# Designing a minibinder for a probable head completion/stabilization protein

The target is a probable head completion/stabilization protein, or possibly one domain of it.

Target sequence: MFNGRTQDYDDTVITNNGFWSDIYVEEFQKQRAIPLQIPVEMVKAALVAAIQGVDLDLADVAESYRKSAVNSVTEISSPLINDENYAETLYKKAVFARAKAELLPEFNTLSGREIHQNRDYVTEQKSLLAEATHAIRTLKGKKRGSVWLL

Starting binder sequence: SYMAIIELRRLVERLEREEDPEKAIEIAEEIVEIAANNRLSAEHLMEFRVGVGAYYRESKHRLTYKQRKQLKRLIYQLSQIEHEAKQQ

Predicted starting complex, target first:
Amino acid sequence: MFNGRTQDYDDTVITNNGFWSDIYVEEFQKQRAIPLQIPVEMVKAALVAAIQGVDLDLADVAESYRKSAVNSVTEISSPLINDENYAETLYKKAVFARAKAELLPEFNTLSGREIHQNRDYVTEQKSLLAEATHAIRTLKGKKRGSVWLL
Amino acid sequence: SYMAIIELRRLVERLEREEDPEKAIEIAEEIVEIAANNRLSAEHLMEFRVGVGAYYRESKHRLTYKQRKQLKRLIYQLSQIEHEAKQQ
Repeated sequence: MFNGRTQDYDDTVITNNGFWSDIYVEEFQKQRAIPLQIPVEMVKAALVAAIQGVDLDLADVAESYRKSAVNSVTEISSPLINDENYAETLYKKAVFARAKAELLPEFNTLSGREIHQNRDYVTEQKSLLAEATHAIRTLKGKKRGSVWLL
Repeated sequence: SYMAIIELRRLVERLEREEDPEKAIEIAEEIVEIAANNRLSAEHLMEFRVGVGAYYRESKHRLTYKQRKQLKRLIYQLSQIEHEAKQQ
């Protein structure tokens, strides 16, 4: 179904200057099926806000790792999934879910393709926020080294 | 092995000065190979993981996506070797 869509996904990386992963806008757009009609600056703003919130929620986790000379998420010895350790996967899951939850109201305002606004985005929003909360809680539990044992 | 530790320290020093990401990845690969083939203490392995990790953090804005993935995989391998050494 090509209807004149020749725009590529955005190739911007949002660099994380802290302990956690850099975020690739294209990866978010693809994995979470973000409509290309949503202005990219709105997508980036949602991702930045999500990163800031998740990093704050995980600040104690990051500090605990730094005390053990583990200085970034890439240094955690968790299982490897698609060239990432599982901790990176959980972090990205939390960020992407929160960012999508923020963007969901905009999905129903897309031009030309939305004839009815009967989509219950509130239920999907709650599911995405629960997903993020669960990922964050898993990261908090794993900092004690049970499954991730150092 | 005392000789392996000396060689690894020299490799980390070279890595710190390397400006070509492809050559840096080759140095990091050699670090992992030597660490995997020698029985080093967890404390020494931590030193080398920290060194490679520091290179990644300082250089990542200059790396392609593929180069970032390659370095993250190498850092993960060092972390696994270090973890195994802690279990001994």

Every structure and outcome here comes from computational prediction of the binding interface, not from measurement.

## Round 1: Gln80Asn and His83Gln

What happens when the binder's helix 4 takes Gln80Asn and His83Gln?

Result: The binder is more likely to bind, by the model. Its old Gln80 and His83 only graze the target loop around Ser77. Now the shorter Asn80 hydrogen-bonds to that serine and Gln83 rests against it. Amides plausibly suit this polar loop, though neither change can be credited alone. Both carry forward.

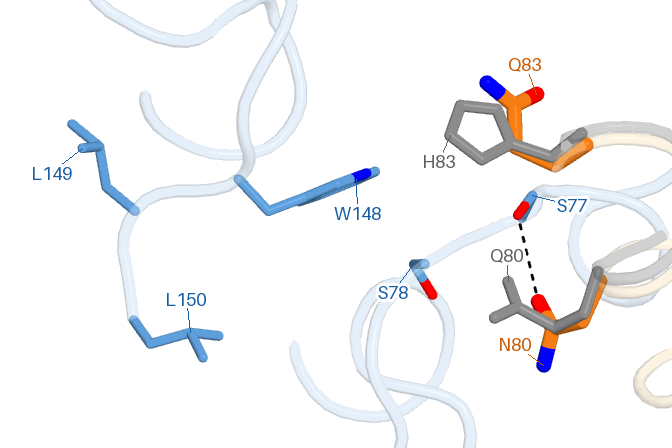
Gln80Asn and His83Gln near target Ser77 and Ser78, with old side chains gray, new ones orange and target residues blue. Here and below, any dashes link polar atoms that lie close in one sampled model; the text follows the consensus of the predictions, so the two can differ.

## Round 2: Leu74Ala

What does Leu74Ala, trimming a side chain on binder helix 4, do?

Result: Predicted binding becomes much more likely. Neither residue touches the target steadily, so the effect looks indirect. Binder Tyr76 gives up a hydrogen bond to the target's Ser78 backbone, gains one to Glu88, and settles against Thr74 and Glu84. Less bulk may let the helix sit differently. Ala74 joins the best design so far.

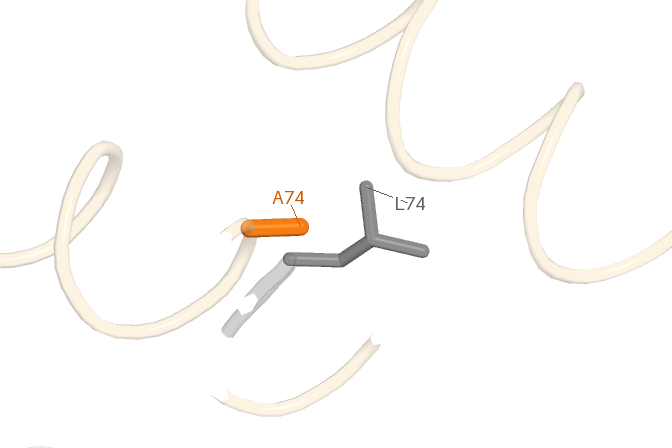
Leu74Ala, with no target residue close enough to draw.

## Round 3: Arg57Gln and Ser79Arg

How does the binder fare with Arg57Gln on helix 3 and Ser79Arg on helix 4?

Result: The model finds it far less likely to bind and cannot place it reliably. In the best design so far, Arg57 only brushes target Asn71 and Ser72, while Ser79 hydrogen-bonds to the target's Glu75 backbone and lies against Ser77. Arginine may be too long for that spot, but either change could be responsible. Neither stays.

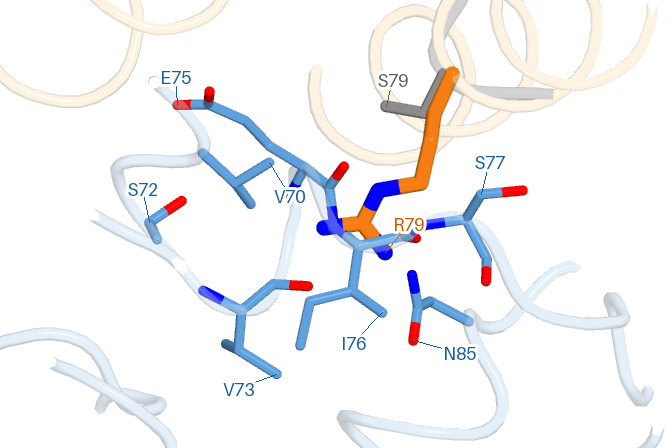
Ser79Arg laid onto the earlier design's pose, near target Glu75, Ile76 and Ser77.

## Round 4: Met46Arg and Ser79Ile

What about Met46Arg on binder helix 3, paired with Ser79Ile?

Result: The modelled chance of binding falls sharply, with no dependable docking. Binder Met46 makes only glancing contact with target Ser68 and Ala69. Isoleucine at 79 adds branched bulk and lacks serine's hydroxyl, a plausible mismatch for target backbone, though the new charge at 46 may also matter. Both are dropped.

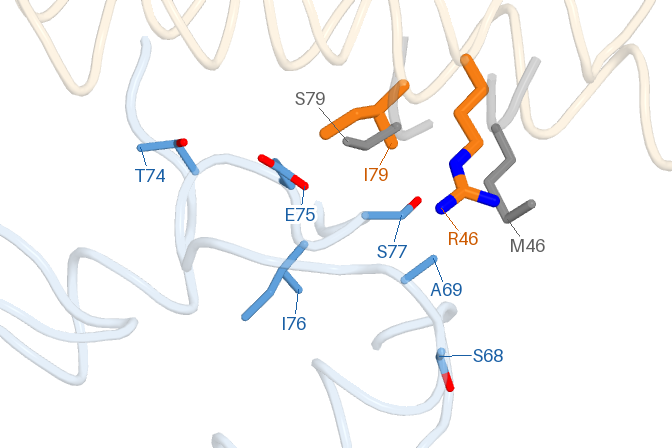
Met46Arg and Ser79Ile near target Ser68, Ala69, Glu75 and Ser77.

## Round 5: Ser79Tyr

Does Ser79Tyr, which puts the binder's hydroxyl on a ring, change the picture?

Result: This variant is much less likely to bind, by the model, and its position is uncertain. Here the change at 79 acts alone. Tyrosine probably holds its hydroxyl too far out to replace serine's bond to the target's Glu75 backbone, and its ring needs more room. Ser79 stays.

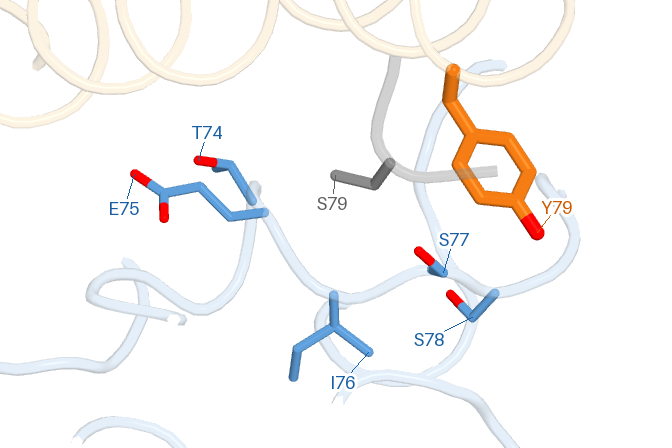
Ser79Tyr near target Glu75, Ile76 and Ser77.

## Round 6: Lys60Ala and Ser79Leu

What follows from Lys60Ala on binder helix 3 together with Ser79Leu?

Result: Binding looks far less likely to the model, which settles on no trustworthy arrangement. Alanine cannot keep binder Lys60's salt bridge to target Asp22, and leucine puts a larger, nonpolar group in Ser79's place. Either could explain the drop, and both are discarded.

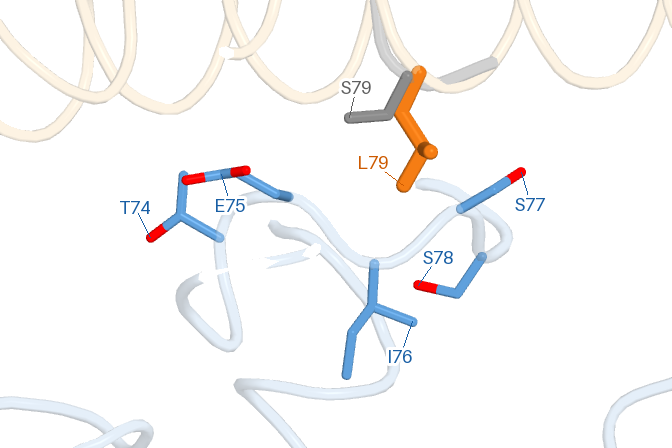
Ser79Leu laid onto the earlier design's pose, near target Glu75, Ile76 and Ser77.

## Round 7: Tyr56Trp and Lys60Ala

How do Tyr56Trp and Lys60Ala work together on binder helix 3?

Result: They leave the binder much less likely to bind, by the model, with no clear placement. Binder Tyr56 only skims target Thr74, and tryptophan enlarges it. The charge that pairs with target Asp22 is removed again, which suggests Lys60 matters without isolating it. Neither change is kept.

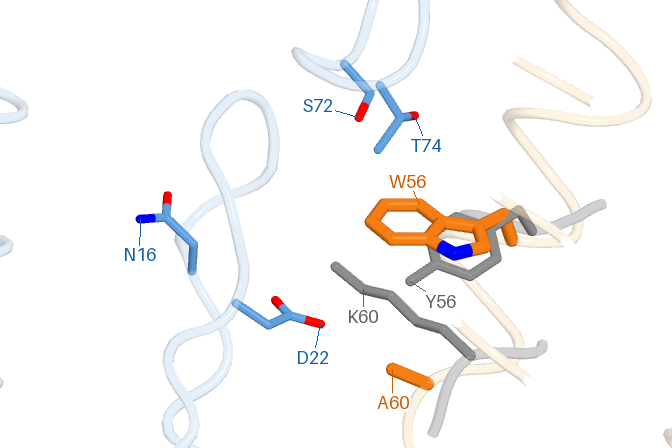
Tyr56Trp and Lys60Ala near target Asn16, Asp22, Ser72 and Thr74.

## Round 8: Arg57Tyr

What does an aromatic ring do on binder helix 3, through Arg57Tyr?

Result: The predicted likelihood of binding drops steeply, and the docking becomes unreliable. Arg57's light contacts with target Asn71 and Ser72 hardly explain this. In the starting design, however, it forms a salt bridge with target Glu75, so its positive charge may count. Arg57 remains.

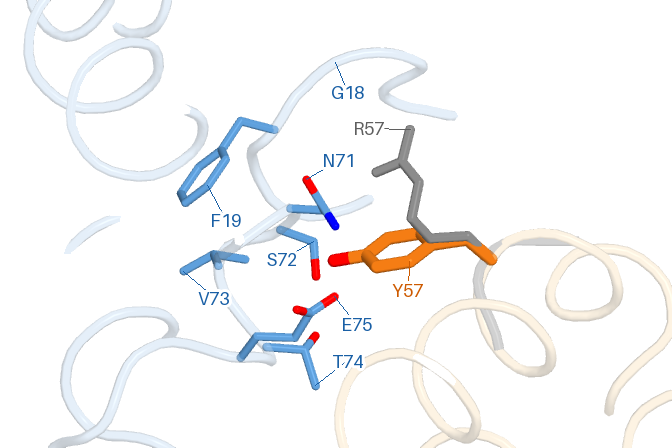
Arg57Tyr laid onto the earlier design's pose, near target Asn71, Ser72 and Glu75.

## Round 9: Arg68Ser and Ser79Arg

What if binder helix 4 swaps two residues, with Arg68Ser and Ser79Arg?

Result: The model rates binding far less likely and offers no reliable complex. Binder Arg68 forms a salt bridge with target Asp22, and both hydrogen-bonds to and leans on Tyr24. Serine lacks that charge and reach. With Ser79 also replaced, the blame cannot be divided, and both changes go.

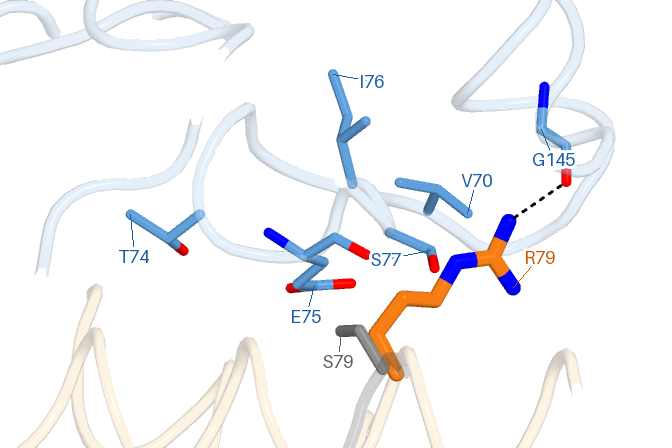
Ser79Arg near target Glu75, Ile76 and Ser77.

## Round 10: Lys72Leu

How does Lys72Leu, a hydrophobic replacement on binder helix 4, fare?

Result: By the model, the binder is much less likely to bind, and where it sits is unclear. Lys72 lies against target Thr74 and forms a salt bridge with Glu88. Leucine offers a greasy surface but no charge, so the ion pair is probably important. Lys72 is retained.

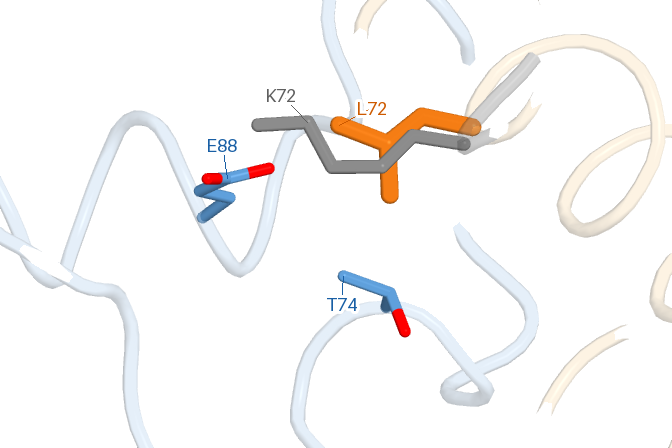
Lys72Leu near target Thr74 and Glu88.

## Round 11: Ser79Arg and Asn80Phe

What comes of Ser79Arg and Asn80Phe, neighbors on binder helix 4?

Result: Modelled binding is far less likely, with no convincing placement. Binder Asn80 hydrogen-bonds to target Ser77 and the Ser78 backbone, which a phenyl ring cannot do. Together the changes put bulk where small polar residues meet the target, though their separate effects are unknown. Neither carries forward.

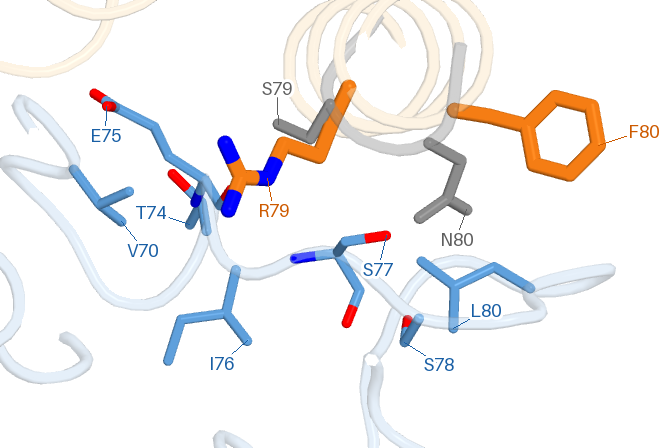
Ser79Arg and Asn80Phe near target Glu75, Ser77, Ser78 and Leu80.

## Round 12: Arg49Lys and Tyr65Arg

What happens with Arg49Lys on binder helix 3 and Tyr65Arg on helix 4?

Result: The pair makes binding much less likely, by the model. Lys49 reaches the target's Glu75 backbone but loses arginine's salt bridge to Glu75 and hydrogen bond to the Ala69 backbone. Arg65 stays against target Tyr24 and adds a salt bridge to Glu26.

Other contacts shift both ways: binder Lys60 gains a hydrogen bond to the target's Asn16 backbone, while binder Asn80 loses its bond to target Ser77. The gains apparently do not cover the losses, and both changes are set aside.

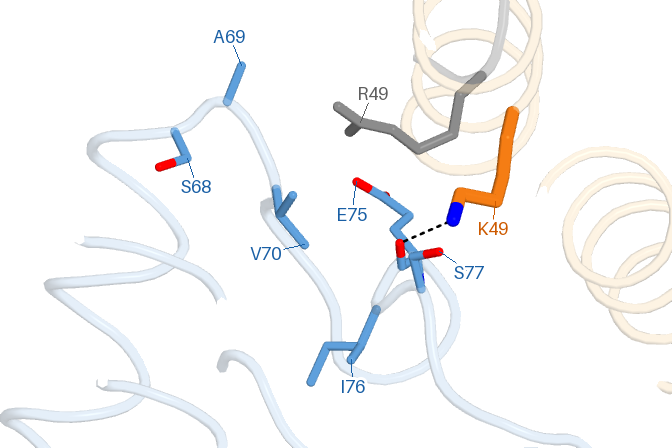
Arg49Lys near target Ala69, Val70 and Glu75.

## Round 13: Arg49Glu and Tyr56Phe

How does binder helix 3 respond to Arg49Glu and Tyr56Phe?

Result: The design is far less likely to bind, according to the model, which cannot dock it with certainty. Glutamate replaces the binder's Arg49 salt bridge with a charge that should repel target Glu75. That seems a likelier cause than losing a hydroxyl near target Thr74, but the two are not separated. Both are dropped.

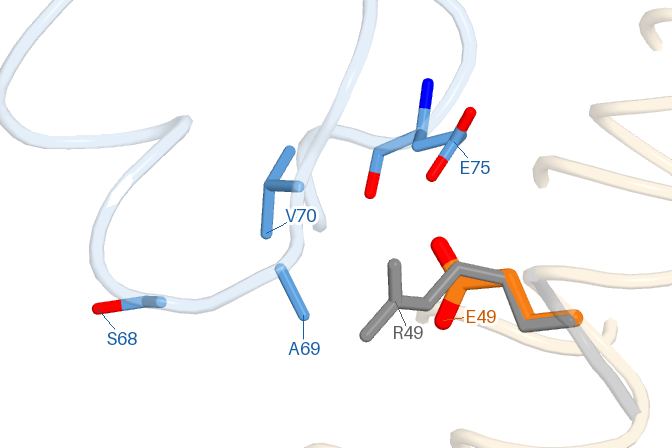
Arg49Glu laid onto the earlier design's pose, near target Ala69, Val70 and Glu75.

## Round 14: Tyr65His and Ile81Leu

What do Tyr65His and Ile81Leu do on binder helix 4?

Result: The computed chance of binding is much lower. His65 rests on target Tyr24 as tyrosine does, and neither residue at 81 makes lasting target contact. Binder Tyr76, however, leaves target Thr74, Glu84 and Asn85 and regains its bond to the Ser78 backbone. This partly reverses round 2's shift and may explain the loss. The pair is not kept.

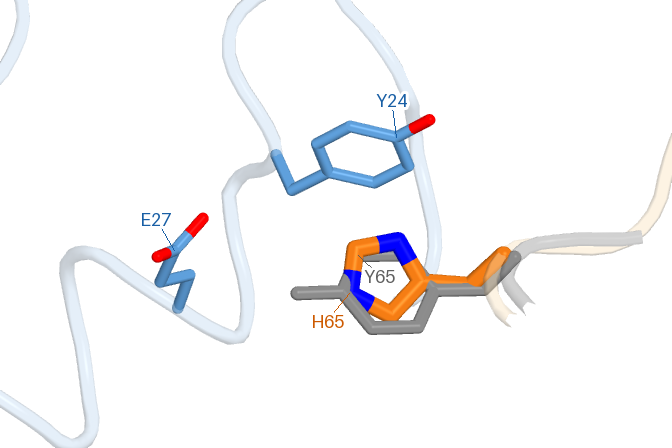
Tyr65His near target Tyr24 and Glu27.

## Round 15: Tyr65His and Leu71Phe

And if Tyr65His comes with Leu71Phe, also on binder helix 4?

Result: This binder is more likely to bind, by the model. His65 again lies against target Tyr24, position 71 has no lasting target contact before or after, and binder Arg68 stops leaning on Tyr24. These contacts do not explain the gain. Since round 14 shares His65, the accompanying change seems to make the difference. His65 and Phe71 both enter the best design so far.

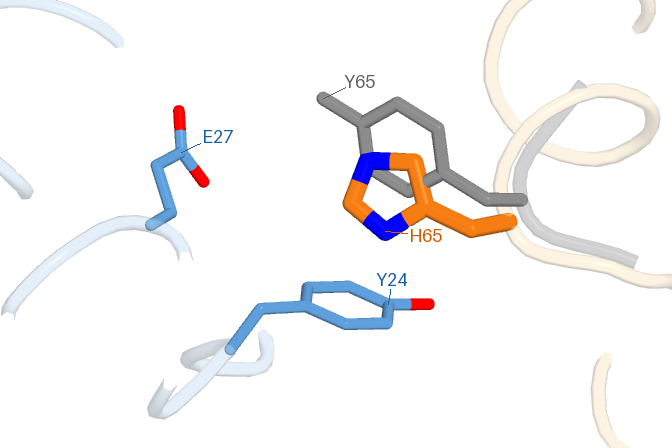
Tyr65His beside target Tyr24 and Glu27.

## Round 16: Tyr76Glu

What does Tyr76Glu, trading a ring for an acid on binder helix 4, do?

Result: Binding becomes far less likely in the model. Tyr76 nestles among target Thr74, Leu80, Glu84, Asn85 and Glu88, hydrogen-bonding to the last. Glu76 holds no steady contact, and the binder docks differently. Lost ring surface and repulsion from the target's glutamates probably both contribute. Tyr76 stays.

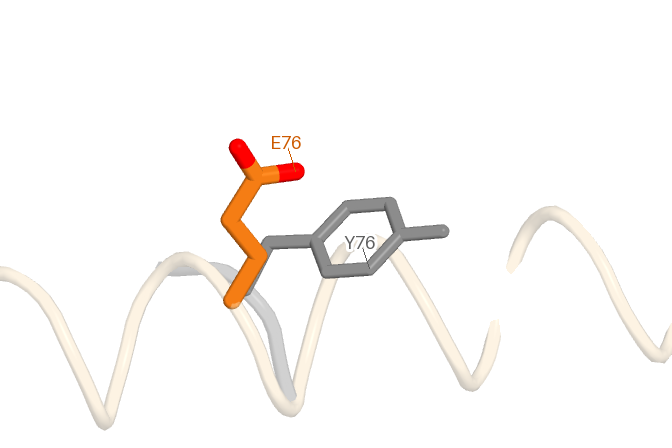
Tyr76Glu with the old binder laid onto the new pose and no target residue close enough to draw.

## Round 17: Gly53Ala

What difference does one methyl group make, with Gly53Ala on binder helix 3?

Result: The binder is much less likely to bind, by the model. Gly53 scarcely reaches target Glu75, whereas alanine presses against it. More contact is not always helpful: the methyl may crowd a glutamate that binder Arg49 and Ser79 also engage. Gly53 remains.

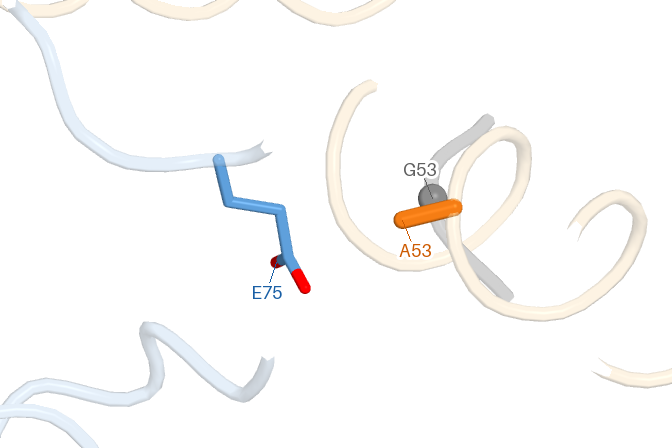
Gly53Ala beside target Glu75.

## What this target wants from a binder

The best design overall comes from round 15 and carries Tyr65His, Leu71Phe, Leu74Ala, Gln80Asn and His83Gln. It has a confidently predicted interface and is far more likely to bind than the starting design, by the model.

Final binder sequence: SYMAIIELRRLVERLEREEDPEKAIEIAEEIVEIAANNRLSAEHLMEFRVGVGAYYRESKHRLTHKQRKQFKRAIYQLSNIEQEAKQQ

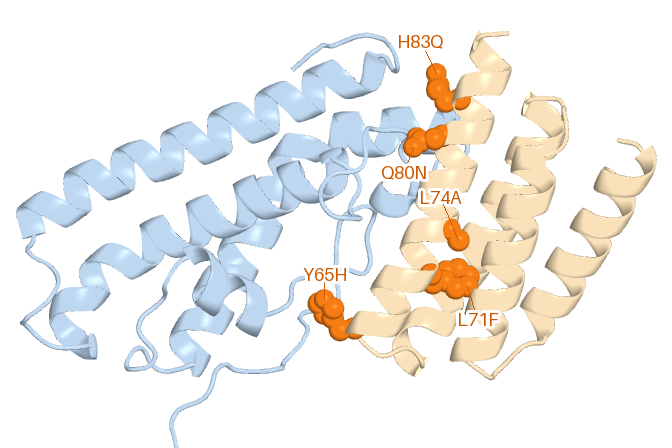
The final complex, with the target pale blue, the binder pale orange and side chains that differ from the start as orange spheres.

The predictions favor positive binder residues facing the target's acids. In the final complex, Arg49 and Arg57 pair with target Glu75, Lys60 and Arg68 with Asp22, Lys72 with Glu88, and Arg73 with Asp83. Changes at 57 and 72 are costly alone, while those at 49, 60 and 68 appear only in pairs, and 73 is untested.

They also favor binder Tyr76, whose ring and hydroxyl suit the patch around target Leu80 and Glu88, and a ring at binder position 65 against target Tyr24. Along target Glu75 to Ser78, the binder does best with small or polar residues: Gly53, Ser79, Asn80 and Gln83. Positions without target contact matter too, as binder Ala74 shows.

The predictions argue against adding bulk at binder positions 53 or 79, placing acids opposite the target's glutamates, and giving up the established salt bridges.